Our target is a putative pre-16S rRNA nuclease from Alphaproteobacteria: MPICKLNHIKDAISGGQRLLGLDIGKKTIGLALSDKSLAIASPIKILWRSKFTPDIHSIFELVDQEEVGAMVLGWPANMDGSVGPRCDSVRDFAHAMMRIRDIPVVFQDERLSTQAVESAMVEADMTRAKRAQRRDALAAVWILQSALDRLHDDQITPSLPNR

Our starting binder is a nanobody, numbered sequentially along its chain: QVQLQESGGGLVQAGGSLRLSCAASGNTSNIDPMGWYRQAPGKERELVAGILKSGLAIYADSVKGRFTISRDNAKNTVYLQMNSLKPEDTAVYYCAVLVGGRYYAEDSTVYWGQGTQVTVSS

Predicted complex (target, then binder):
Amino acid sequence: MPICKLNHIKDAISGGQRLLGLDIGKKTIGLALSDKSLAIASPIKILWRSKFTPDIHSIFELVDQEEVGAMVLGWPANMDGSVGPRCDSVRDFAHAMMRIRDIPVVFQDERLSTQAVESAMVEADMTRAKRAQRRDALAAVWILQSALDRLHDDQITPSLPNR
Amino acid sequence: QVQLQESGGGLVQAGGSLRLSCAASGNTSNIDPMGWYRQAPGKERELVAGILKSGLAIYADSVKGRFTISRDNAKNTVYLQMNSLKPEDTAVYYCAVLVGGRYYAEDSTVYWGQGTQVTVSS
Repeated sequence: MPICKLNHIKDAISGGQRLLGLDIGKKTIGLALSDKSLAIASPIKILWRSKFTPDIHSIFELVDQEEVGAMVLGWPANMDGSVGPRCDSVRDFAHAMMRIRDIPVVFQDERLSTQAVESAMVEADMTRAKRAQRRDALAAVWILQSALDRLHDDQITPSLPNR
Repeated sequence: QVQLQESGGGLVQAGGSLRLSCAASGNTSNIDPMGWYRQAPGKERELVAGILKSGLAIYADSVKGRFTISRDNAKNTVYLQMNSLKPEDTAVYYCAVLVGGRYYAEDSTVYWGQGTQVTVSS
């Protein structure tokens, strides 16, 4: 399956399916999950990379468990719009993943994001360890939330989380 | 196709405050995110703060607790409230917005303002 257009992602999934956001880094993959109404992204975890095939199977287990219909991968273009080795690496990852399992993939531009994102995680009952784990996935939340906002651009109620 | 008009910069004493504004005009559909960058002399441009249409905001560590980003989606305008200013905040501040591509991420475009000088004297 080719890389999907963002405006077609709702056509590519079944109603009630979620989106999974991926921040693909050198040593880690940050994971975020949408709600079923495709409005709000929440952090899940950081996957520490080992080998491609075991890592991908771990991701596919989550896809099945959470009824994920499509993946949103961060697109790390340079600020001037040029593409470099980071974008090539993400594209290669996406194609390798799709050869194993044919799942819709969309790239989401991640420019204007920050490397140290903390403001989205305000939960009173989280333990220190859980807060740290979810904080590490905040880049994936930014990526996925940006895509969710664009899906509902003409129809979006300006609120976060899903209100 | 998008024009950005910044305002609010200037000279201020350490400990003071400034409020920057940036209004987007032209073909303003699909603007998200909006943000502020700064560049001091001899340094690389760095992100100060960014905000999604949904209100999710992010900040550089150096400005957390002192700066607040907000946006008015109806006016396509982003604001940066800068409090407790320090001499190291002196820089040209640039508004930036991302206009999402219709089909693919590679079709997205970042637009920049002309920059507004902020100078914090000790």

Every structure and binding effect here is computed rather than measured.

## Position 103

The predicted verdict on proline in place of the binder's Tyr103: much worse binding. In the starting design, our current lead, this CDR3 tyrosine rests against the target's Lys5. The mutant has no reliable bound structure, perhaps because proline restricts the loop's backbone.

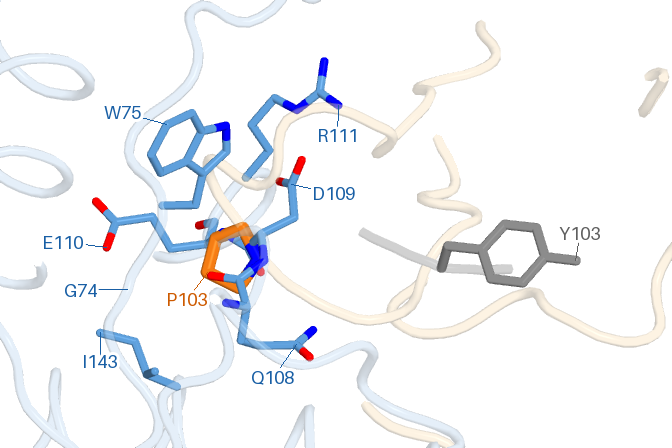
Proline in place of Tyr103, overlaid on the earlier pose, with the old side chain gray, the new one orange, and target residues including Trp75 and Asp109 blue. The close-ups each come from a single predicted structure, whose polar contacts are dashed; some don't hold up in repeat predictions, and the text doesn't count them.

## Position 50

With valine in place of Gly50, the modelled complex holds together far less tightly than the current lead's. The glycine just grazes the target's Leu112 and Trp142. No convincing pose emerges with valine, so there may be no room for a branched side chain.

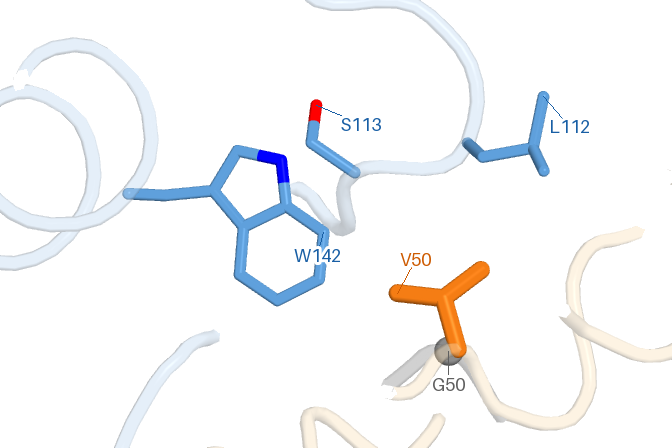
Valine in place of Gly50, overlaid on the earlier pose near target Leu112 and Trp142.

## Position 56

Once we have proline in place of Leu56, the nanobody becomes a much weaker predicted binder. This CDR2 leucine lies against the target's Trp142 and Gln145. The mutant cannot be placed with confidence; proline plausibly sacrifices that packing and distorts the backbone.

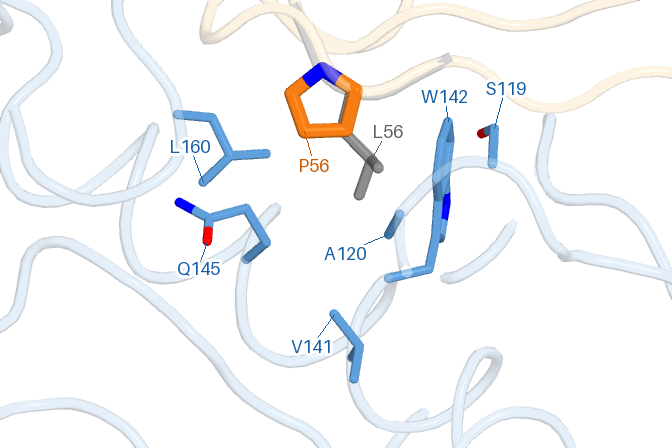
Proline in place of Leu56, overlaid on the earlier pose near target Trp142 and Gln145.

## Positions 32, 58 and 108

The mutant with glutamate in place of Asp32, glycine in place of Ile58 and asparagine in place of Ser108 is expected to bind more strongly. It becomes the current lead.

Glu32 still sits near the target's like-charged Asp149, but the longer residue now packs against target Ser146, Asp149 and Arg150, with a backbone hydrogen bond to that arginine. Gly58 gives up isoleucine's packing against target Ser113, Thr114 and Trp142. Asn108 keeps serine's contacts and adds a hydrogen bond to target Asp109. Elsewhere, the binder's Tyr59 and Arg102 gain hydrogen bonds. Since the mutations arrive together, we can't credit any one of them.

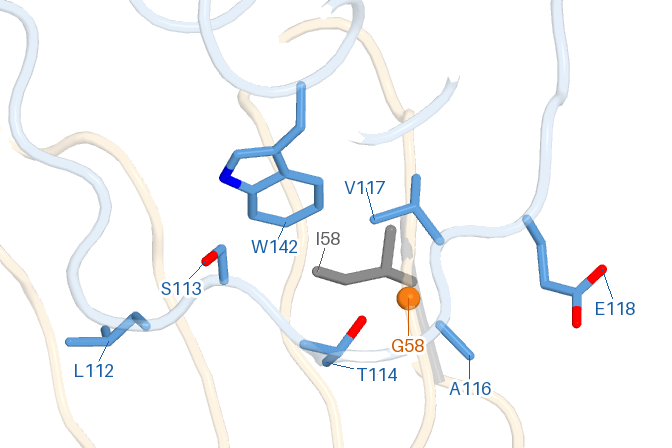
Glycine in place of Ile58, near target Thr114, Ala116 and Trp142.

## Positions 29, 56 and 110

Here's what isoleucine in place of Ser29, phenylalanine in place of Leu56 and aspartate in place of Val110 do together: they sharply lower predicted affinity. No trustworthy pose remains. Ser29 hardly reaches the target, but Leu56 contacts its Val141 and Trp142, and Val110 its Met79, Arg111 and Leu112. A bulky ring at the first patch or a charge at the second could be costly, though we can't separate them.

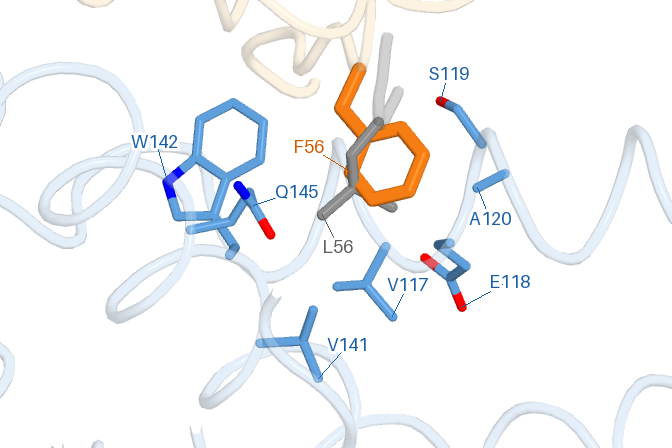
Phenylalanine in place of Leu56, near target Val117, Val141 and Trp142.

## Position 32

The computed verdict on leucine in place of Glu32: binding worsens. Leucine still leans on the target's Arg150, but loses the backbone hydrogen bond there and the contacts with target Ser146 and Asp149. Apparently those are worth more than relief from the nearby negative charge.

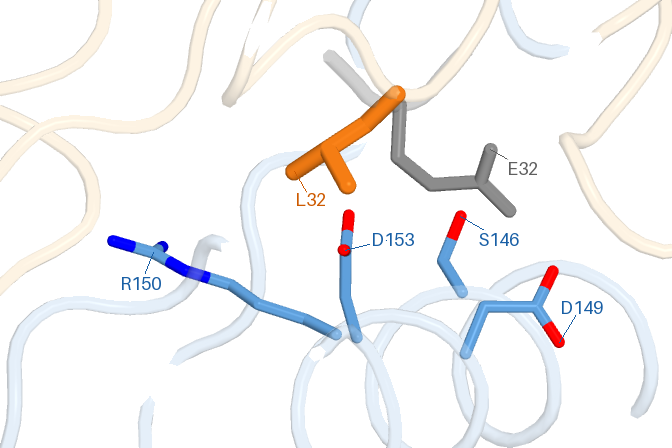
Leucine in place of Glu32, near target Ser146, Asp149 and Arg150.

## Position 105

With proline in place of Ala105, the complex is predicted to be tighter than the current lead's. Alanine packs only against the target's Trp75, while proline also reaches its Phe107 and Asp109. A nonpolar ring suits those aromatic neighbours, and the fit seems to outweigh backbone hydrogen bonds lost at the binder's Tyr59, Arg102 and Asn108. We carry this mutation forward.

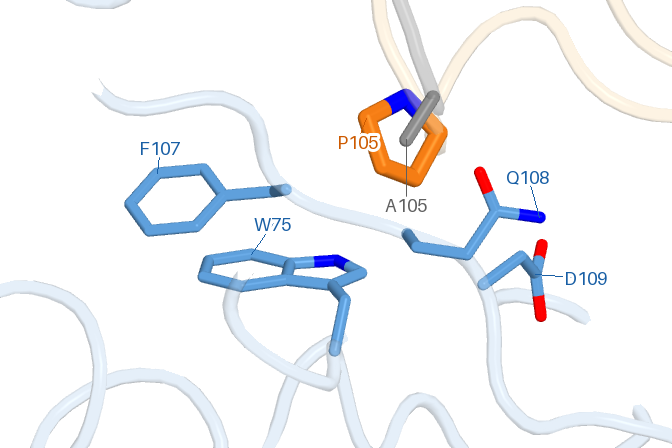
Proline in place of Ala105, near target Trp75, Phe107 and Asp109.

## Position 100

Once alanine is introduced in place of Gly100, the modelled binder is neither tighter nor weaker. A glancing touch on the target's Arg150 becomes real packing, so a methyl group seems to fit without paying off. The current lead keeps its glycine.

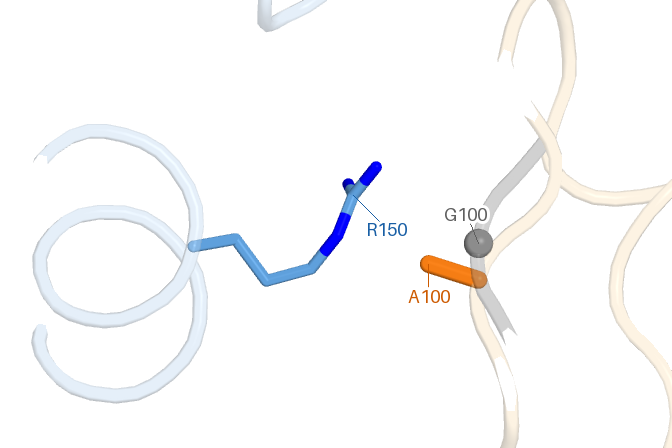
Alanine in place of Gly100, beside target Arg150.

## Position 33

The mutant with glutamate in place of Pro33 is expected to bind far less strongly. Like proline, glutamate contacts the target's Leu112 and Trp142, and it even adds a hydrogen bond to target Ser146. The cost may come from losing proline's rigidity in CDR1 and pressing a charge against a hydrophobic surface.

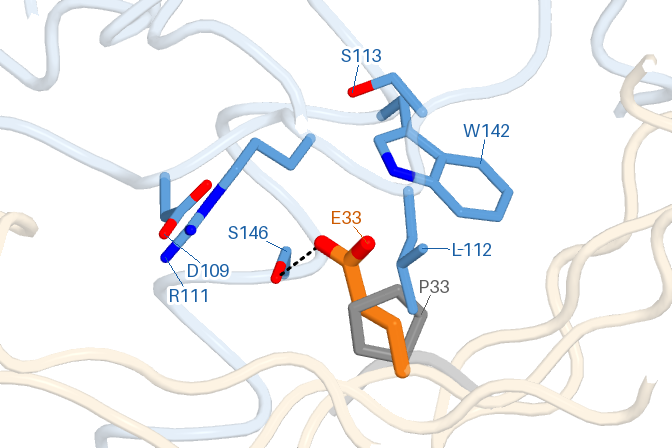
Glutamate in place of Pro33, near target Leu112, Trp142 and Ser146.

## Positions 53, 103 and 105

Here's what happens with asparagine in place of Lys53, tryptophan in place of Tyr103 and asparagine in place of Pro105: computed affinity falls steeply. The original residues supply, respectively, a salt bridge to target Asp153, contact with target Lys5, and packing around target Trp75. The mutant's pose is uncertain, and no single mutation can take the blame.

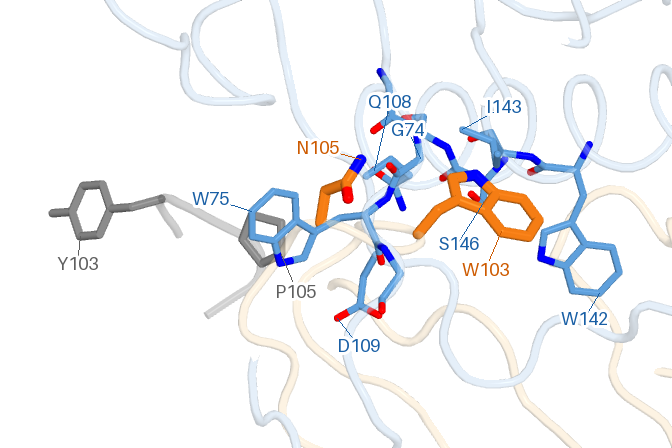
Tryptophan in place of Tyr103 and asparagine in place of Pro105, overlaid on the earlier pose near target Trp75, Asp109 and Trp142.

## Position 52

For threonine in place of Leu52, the predicted verdict is weaker binding. Leucine spans Trp142, Gln145 and Ser146 on a target helix. Of those, the smaller threonine keeps only Trp142, and its new hydrogen bond to target Asp149 apparently doesn't cover the loss.

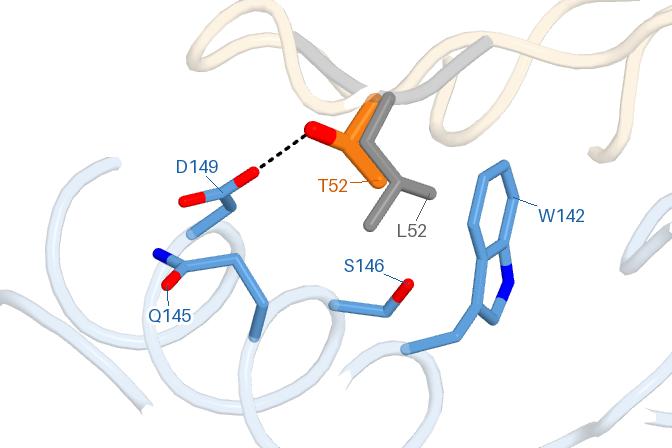
Threonine in place of Leu52, near target Trp142, Gln145, Ser146 and Asp149.

## Position 33 again

With isoleucine in place of Pro33, the modelled complex is less tight than the current lead's. Both residues sit against the target's Leu112 and Trp142, so those contacts don't explain the drop. Proline's shape or stiffness may matter beyond its being nonpolar.

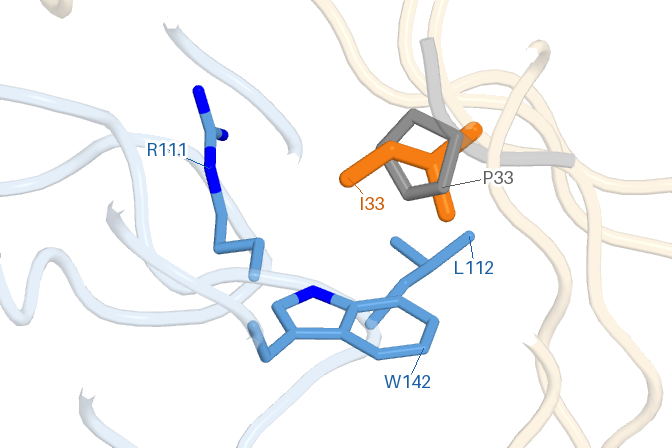
Isoleucine in place of Pro33, near target Leu112 and Trp142.

## Position 96

Once methionine stands in place of Ala96, predicted binding becomes much weaker. Alanine only brushes the target's Leu112. Methionine presses against it, but the binder's Val110 loses that same leucine, and its Leu47 loses target Thr114. The extra bulk may be crowding out useful packing.

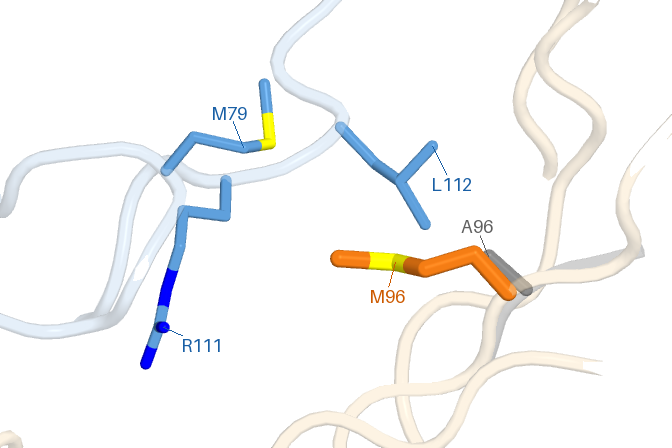
Methionine in place of Ala96, near target Met79, Arg111 and Leu112.

## Position 105 again

The mutant with threonine in place of Pro105 is expected to bind much less strongly. Proline nestles against the target's Trp75, Phe107 and Asp109, whereas threonine yields no dependable pose. A polar, branched side chain may suit this spot less than either proline or alanine.

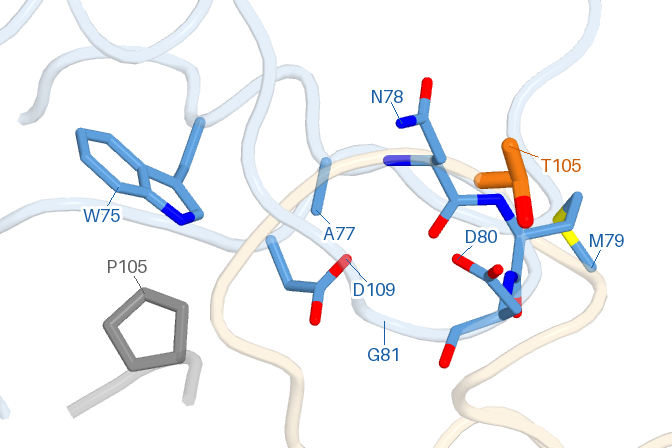
Threonine in place of Pro105, overlaid on the earlier pose near target Trp75, Met79 and Asp109.

## Position 108

Here's what leucine in place of Asn108 does: it greatly lowers predicted affinity. Leucine touches target Asp109 and makes a backbone hydrogen bond to target Arg111, but its side chain cannot replace asparagine's hydrogen bond to Asp109. The binder's Tyr103 and Tyr104 also let go of target Lys5. That carboxylate seems to prefer a polar partner.

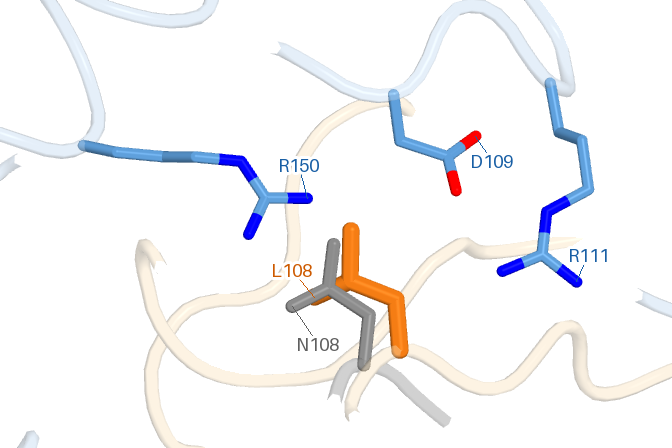
Leucine in place of Asn108, near target Asp109 and Arg111.

## Position 97

The computed verdict on proline in place of Val97: far poorer binding. Valine scarcely meets the target's Leu112, so lost contact hardly explains why the mutant has no credible pose. Proline may disrupt the strand leading into CDR3.

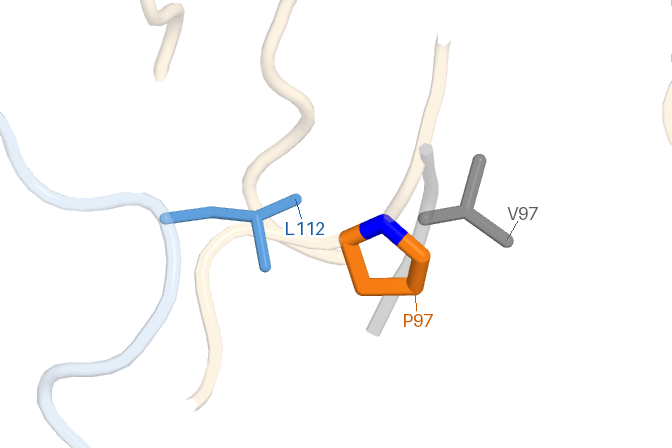
Proline in place of Val97, overlaid on the earlier pose beside target Leu112.

## Position 103 again

With glutamine in place of Tyr103, the complex is predicted to hold more tightly than the current lead's. Glutamine keeps the contact with target Lys5 and adds a backbone-to-backbone hydrogen bond with target Leu6. Next door, the binder's Arg102 now rests on that leucine, and its Tyr104 hydrogen-bonds to the backbone of target Ile3. A slimmer, flexible side chain may let the loop settle along the target's N-terminal stretch. We keep this mutation.

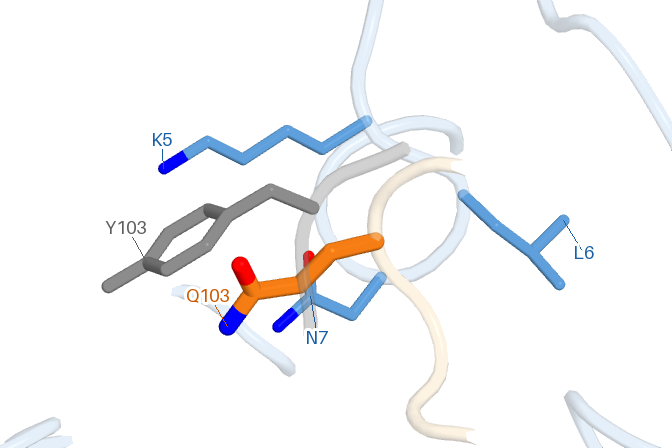
Glutamine in place of Tyr103, near target Lys5, Leu6 and Asn7.

## What this target wants

The best design overall carries Glu32, Gly58, Gln103, Pro105 and Asn108, and its predicted binding is far better than the starting design's. Here is its sequence: QVQLQESGGGLVQAGGSLRLSCAASGNTSNIEPMGWYRQAPGKERELVAGILKSGLAGYADSVKGRFTISRDNAKNTVYLQMNSLKPEDTAVYYCAVLVGGRQYPEDNTVYWGQGTQVTVSS

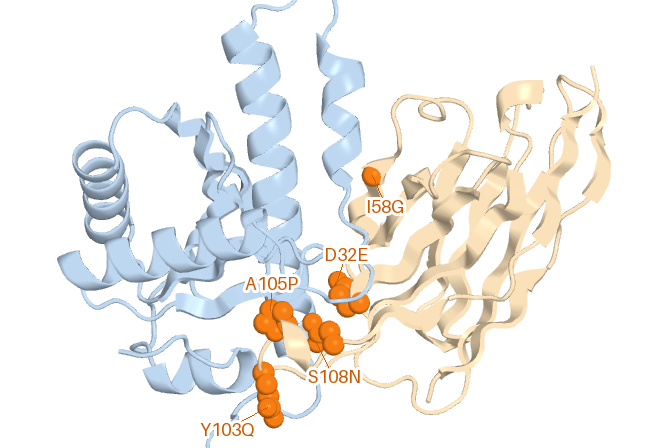
The final complex, with the target pale blue, the binder pale orange and the side chains that differ from the start as orange spheres.

The predictions favor a snug, largely nonpolar cover over the target's Met79, Leu112 and Trp142, supplied by the binder's Pro33, Tyr37, Leu52, Leu56, Val110 and Trp112, with Gly50 and Ala96 staying small. Around the target's Asp149, Arg150 and Asp153, they favor the binder's polar Glu32, Lys53 and Ser54. In CDR3, they favor glutamine at 103 beside the target's N-terminus, proline at 105 against its Trp75 and Phe107, and a hydrogen-bond donor at 108 for its Asp109.

They argue against extra bulk at binder positions 50 and 96, replacing Pro33, threonine at 52 or 105, and leucine at 32 or 108. And proline depends on its setting: the predictions welcome it at 33 and 105, and strongly disfavor it at 56, 97 and 103.